The target was a CesT family type III secretion system chaperone from Oxalobacteraceae, possibly a single domain of it. The site was a stretch of β-sheet mixing hydrophobic and polar side chains, bordered by loops and part of a helix.

Target sequence: MSNLQYTKLIEDFCADCGMDPALLMDGGPIGIDGVNFSLVFNESVDPDLLFIYCVFGEIEAGKGLEVYRNLLKTNMYLYDGAGPVFTLCSLTGRVILARHCRLDQLGVKELSEILTTDTTQAKTWQAEYLTLVAQ

Starting minibinder, the initial lead: MIRIRVRLDGSSEARELLLFAAEAFAELALLRRRRRGETDPITFRFVYRSEDGRERDVIEVEVD

A model of the two together, with the target as the first chain:
Amino acid sequence: MSNLQYTKLIEDFCADCGMDPALLMDGGPIGIDGVNFSLVFNESVDPDLLFIYCVFGEIEAGKGLEVYRNLLKTNMYLYDGAGPVFTLCSLTGRVILARHCRLDQLGVKELSEILTTDTTQAKTWQAEYLTLVAQ
Amino acid sequence: MIRIRVRLDGSSEARELLLFAAEAFAELALLRRRRRGETDPITFRFVYRSEDGRERDVIEVEVD
Repeated sequence: MSNLQYTKLIEDFCADCGMDPALLMDGGPIGIDGVNFSLVFNESVDPDLLFIYCVFGEIEAGKGLEVYRNLLKTNMYLYDGAGPVFTLCSLTGRVILARHCRLDQLGVKELSEILTTDTTQAKTWQAEYLTLVAQ
Repeated sequence: MIRIRVRLDGSSEARELLLFAAEAFAELALLRRRRRGETDPITFRFVYRSEDGRERDVIEVEVD
């Protein structure tokens, strides 16, 4: 059930936006207006959930404490019992917004709305607190 | 225990996102195995494919 739901969602989303599903499947990244996302599913970890990770940007050297405080404060407003939450990539220190969605409640329209909303928020944070990550 | 094997050349934000996703999901997988009392290893992969099909990078994750 769940792996089929995941596969169908990716295929339907890619058909809607004209993208090859092979590029997005298995966590392959997608960029929306310069903001990168990864959509992650594994049935053995959780058969019901799609995880969505979005890169918000880098923290300027020497500014970490100020930015970390604001990230933690913002998490209070974002959290509704199920996420989303800001976190840090332990390898790079980049700011990531992490969320999960139930596959049985997530269609192409809902996925597109999440990605668009998170893109807008990433751009806001890049303008105020973070620096844009060079490709 | 988490083991991550990486086959990436260079770096880009897209490929670094795959590394983050692999690490984050490995930590989640480990937590859920512990809560469920499971002992079987879990393996999964994240794959980058370039649009022209010439590049393919794989991150393999094992949690036990």

The binder faced this site with its first helix and second strand. Every structure and binding outcome here was computed, not measured.

The first mutant was A29L+I42Y. Helix residue A29 had rested on target V45, while strand residue I42 had grazed target N42, S44 and V45. Given these replacements, the mutant was expected to fall short of the starting design. It could not be placed reliably on the target, perhaps because the larger side chains crowded that loop.

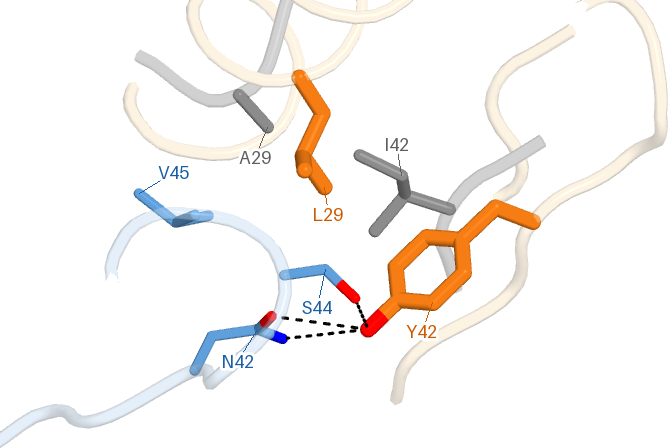
A29L+I42Y near target N42, S44 and V45, with old side chains gray, new ones orange and target residues blue. In every panel, a dashed line is a polar contact in that particular model; the text follows the consensus of the predictions, so the two can differ.

E23D+F25Q+L28I altered the helix, where E23 had hydrogen-bonded to target S90, F25 had covered target V40, F41, N42, V45 and F51, and L28 had shared the last two. This mutant was predicted to bind about as well as the current lead, which stayed. D23 lost the hydrogen bond, but Q25 formed others with target N42 and Y53, so gains and losses may have cancelled.

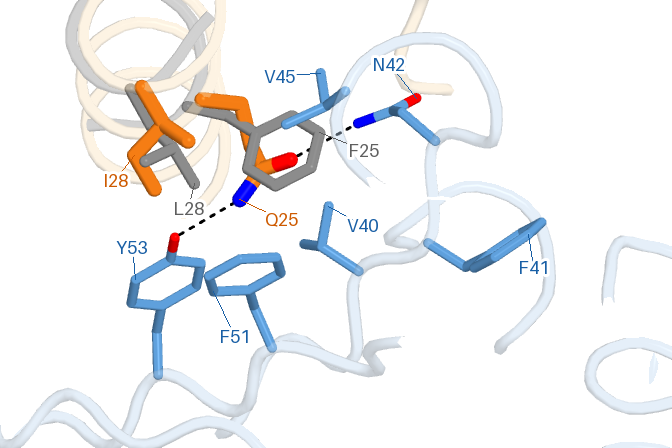
F25Q+L28I with target V40, N42, V45, F51 and Y53.

In L17F+A21V, also on the helix, L17 had lain against target N36, F37, S38 and V55, and A21 against target Y53. Predicted binding improved, and the mutant became the current lead. F17 additionally reached target P29, Y53 and I96, and V21 added target S38. Together they probably filled the space over the sheet better, although binder A14, F20 and A24 gave up contacts.

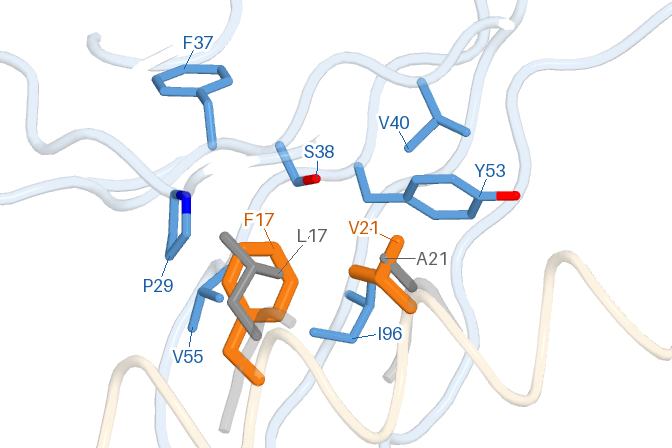
L17F+A21V with target P29, S38, Y53, V55 and I96.

I42V+D57L replaced I42, by then resting on target S44, and D57, a third-strand residue without a steady partner. Following this change, the binder was expected to hold far less tightly. Neither new residue engaged the target, and binder F17 lost target P29. The shorter valine or the lost charge may have unsettled the binder.

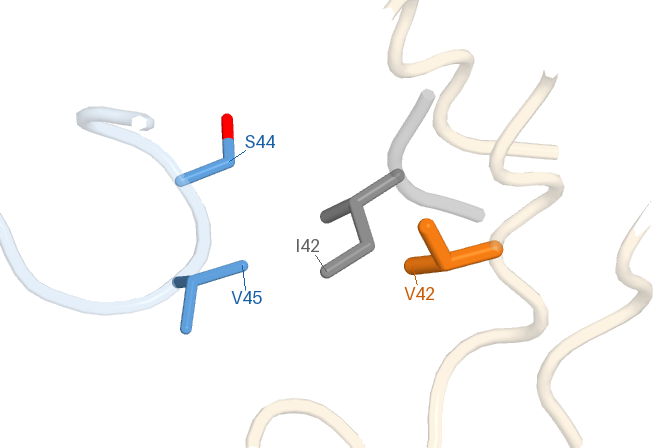
I42V beside target S44 and V45.

Before E16D+F44L, helix residue E16 had touched target T92, and strand residue F44 target N42. The mutant was expected to surpass the current lead and was carried forward. Both smaller residues kept their partners, while binder R36 gained a hydrogen bond to the backbone of target S44, and binder R45 a salt bridge to target D26. The benefit may therefore have come indirectly, through better seating.

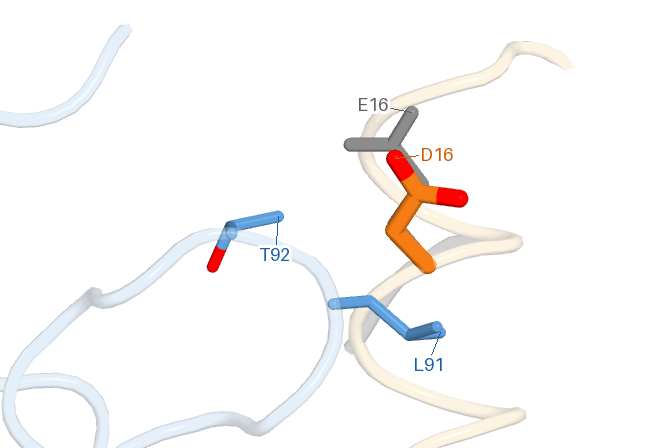
E16D beside target L91 and T92.

In L19I+R49Q+S50K, L19 had touched target L91, and loop residue S50 had brushed target L23. Strand residue R49 had hydrogen-bonded to the backbone of target A22 and paired with target D26. This mutant bound worse in the prediction. I19 and K50 preserved the old contacts, but Q49 merely leaned on target A22 and L23, making the lost polar interactions a plausible cause.

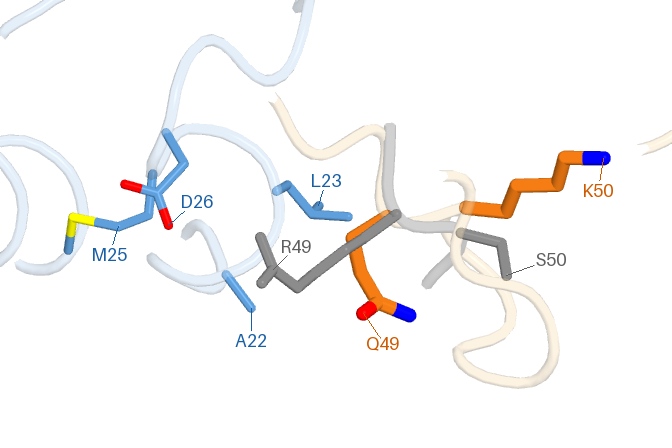
R49Q+S50K with target A22, L23, M25 and D26.

D16L+V21A changed D16, which had met target T92, and V21, which had met target S38 and Y53. Computed binding suffered badly. L16 only skimmed target R94, and A21 scarcely reached the valine's partners. Removing an acid near an arginine and thinning the central packing could both have contributed.

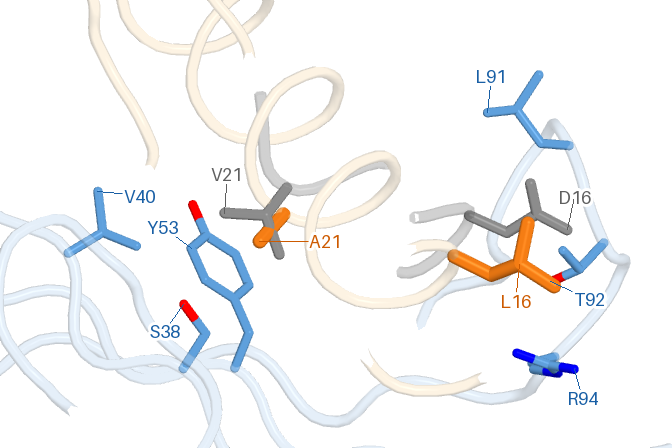
D16L+V21A with target S38, Y53, T92 and R94.

In R36M+L44Y+R49D, R36 had hydrogen-bonded to the target backbone at S44 and V45, L44 had touched target N42, and R49 had held target A22 and D26. Following these replacements, far weaker binding was predicted. No dependable bound arrangement emerged, though an aspartate at position 49 might have repelled target D26.

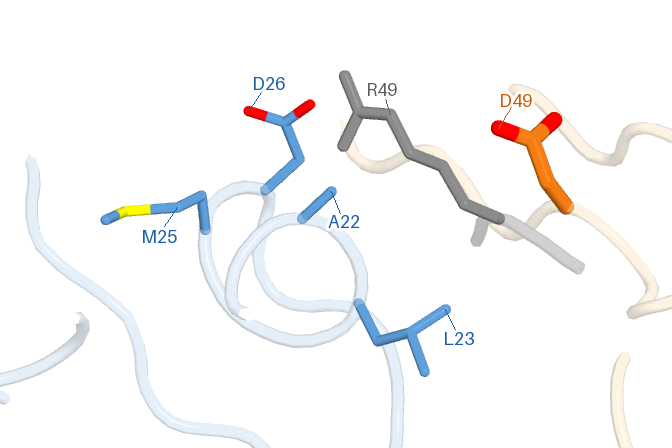
R49D with target A22, L23, M25 and D26.

F20L+F25H replaced two helix phenylalanines: F20 had sat on target C89 and I96, and F25 on target V40, N42, V45 and F51. The mutant was expected to fall far short of the current lead. L20 added target V55 and R94, and H25 hydrogen-bonded to target Y53, but binder D16, F17 and L18 each lost packing. The new contacts may have come at the price of a shifted helix.

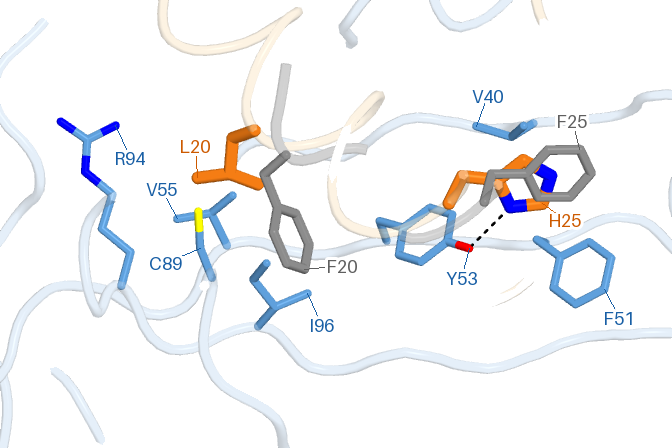
F20L+F25H with target V40, F51, Y53, C89 and I96.

Before E13D+V21P, E13 had only brushed target R94 and A134, while V21 had rested on target S38 and Y53. The mutant was modelled as binding much worse. D13 found no steady partner, and although P21 kept its contacts, binder F17 lost target F37, S38 and Y53. Proline lacks the backbone hydrogen that a helix needs and probably distorted this one.

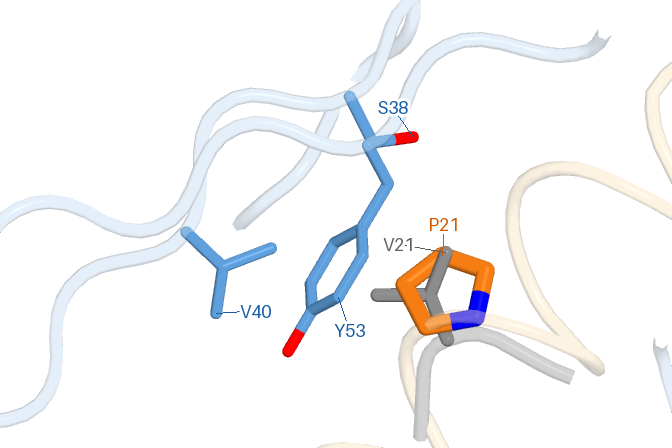
V21P with target S38, V40 and Y53.

E23A+I42V+F46A involved residues that had contacted target S90, S44 and V40, respectively. Predicted binding suffered severely. The complex was too uncertain to read contacts from, but removing a hydrogen-bonding group and trimming two hydrophobic strand residues may have taken away too much support.

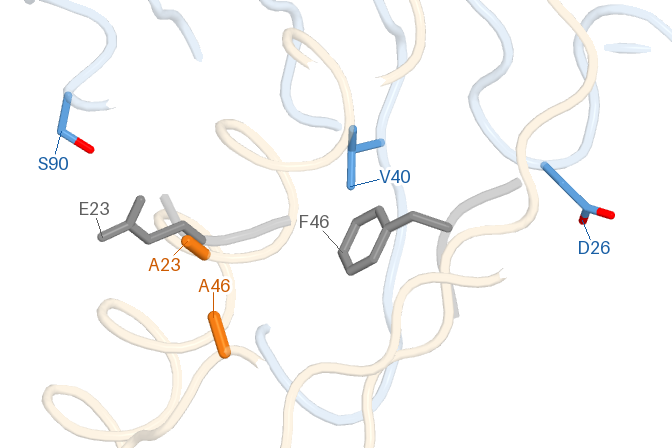
E23A+F46A with target D26, V40 and S90.

D16E+F17L restored two starting residues. D16 had touched target T92, and F17 had spanned the sheet, including target P29, Y53 and I96. After this reversion, the binder was expected to bind far less tightly. E16 formed a salt bridge with target R94, but L17 no longer reached those three residues, suggesting that aromatic coverage mattered more than the charge pair.

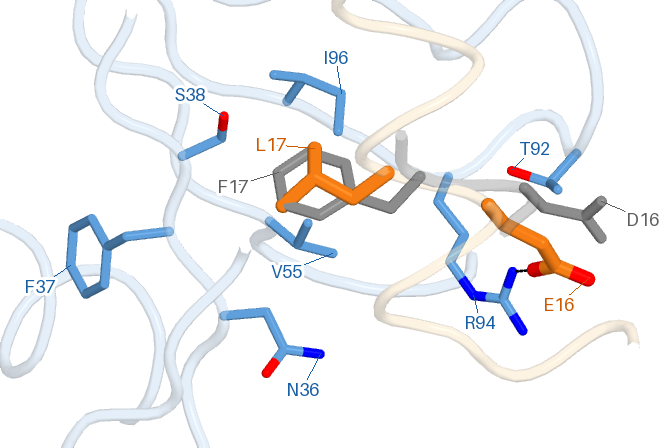
D16E+F17L with target N36, F37, S38, V55, T92 and R94.

In L28I+F46V, helix residue L28 had touched target F51, and strand residue F46 target V40. The mutant was expected to trail the current lead by a wide margin. I28 kept its partner, whereas V46 met target G27 instead. Since L28I had appeared earlier in a neutral mutant, the missing ring was the likelier cause, though it was not isolated.

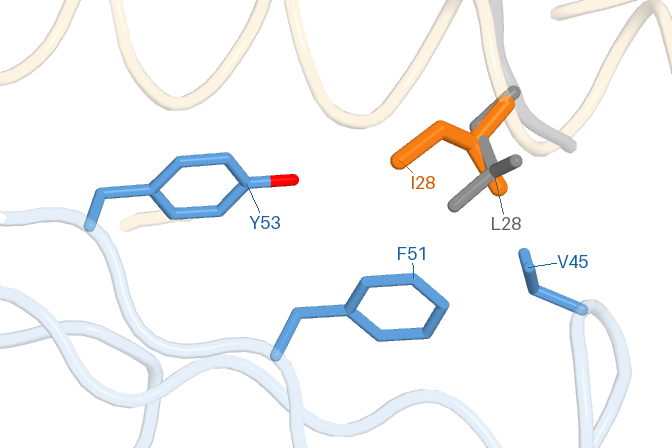
L28I with target V45, F51 and Y53.

Before F25Q+L31R+S50D, F25 had covered target V40, N42, V45 and F51, helix residue L31 had lacked a steady partner, and S50 had grazed target L23. The mutant was predicted to bind better and became the current lead. Q25 hydrogen-bonded to target N42 and Y53, and binder F20 and A24 regained target Y53, while R31 and D50 added no contacts. Glutamine plausibly suited this partly polar patch, but its earlier appearance in a neutral mutant left the credit with the whole combination.

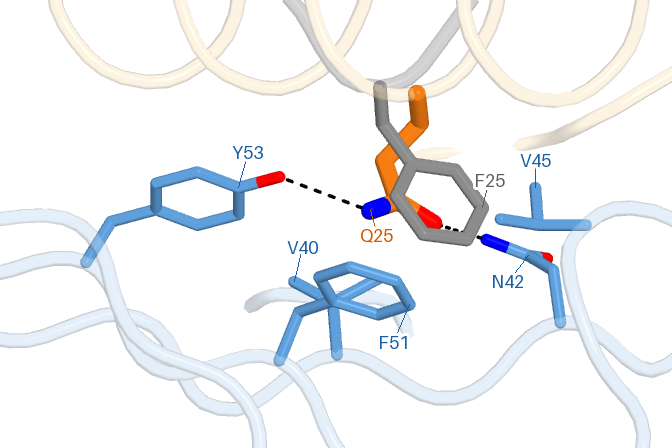
F25Q with target V40, N42, V45, F51 and Y53.

T43I+Y48L lay on the second strand, where T43 had made no lasting contact and Y48 had rested on target P29. Modelled binding suffered. I43 remained unengaged, and L48 still touched that proline, but binder L18 slipped from it to target G27. Aromatic rings pack well against proline, which may explain the difference.

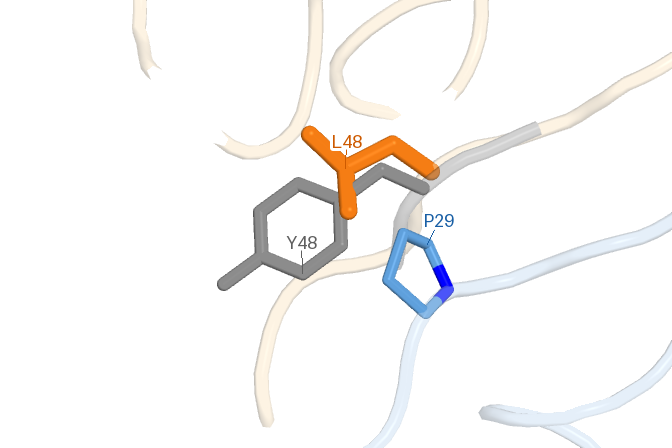
Y48L beside target P29.

In L28A+L44W, L28 had bridged target V45 and F51, and L44 had touched target N42. Following these replacements, a much looser hold was predicted. A28 no longer reached target F51, and W44 found no new partner. Lost hydrophobic packing and excess bulk were both plausible causes.

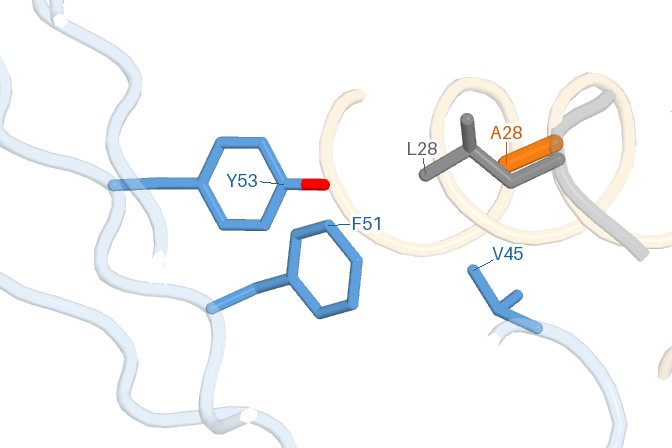
L28A with target V45, F51 and Y53.

Y48F+D50L changed Y48, on target P29, and D50, at the fringe of target L23. The mutant was expected to fall short of the current lead. Both new residues kept the same partners, and binder L18 and R49 even gained some, so the contacts did not explain the result.

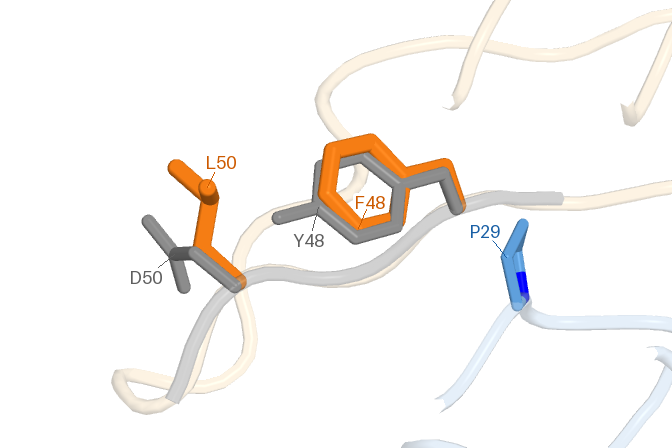
Y48F+D50L with target P29.

The best design overall carried E16D+L17F+A21V+F25Q+L31R+F44L+S50D. It had a confidently modelled interface and was predicted to bind far better than the start.

Final sequence: MIRIRVRLDGSSEARDFLLFVAEAQAELALRRRRRRGETDPITLRFVYRDEDGRERDVIEVEVD

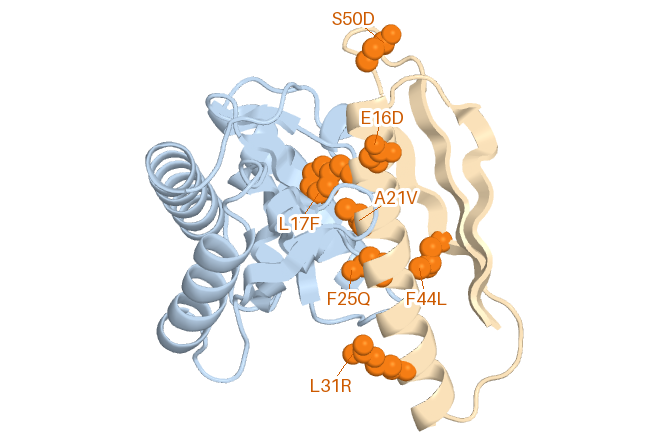
The final complex, with the target pale blue, the binder pale orange and side chains that differ from the start as orange spheres.

Because replacements always came in groups, preferences at single positions remained inferences. On the binder's helix, the predictions favored broad hydrophobic coverage of the sheet: F17 over target F37, Y53 and V55, F20 against target C89 and I96, V21 on target Y53, and L28 on target V45 and F51. Around these they favored polar side chains, with a short acid at 16, E23 reaching target S90, and Q25 bonding to target N42 and Y53.

On the binder's second strand, they favored a medium-sized leucine at 44, tyrosine at 48 against target P29, and R45 and R49 flanking the backbone hydrogen bond from V47 to target D26. They disfavored combinations that put proline in the helix, removed the rings at binder positions 17, 20, 46 or 48, cut 21 or 28 to alanine, enlarged 44, or replaced I42 or R49.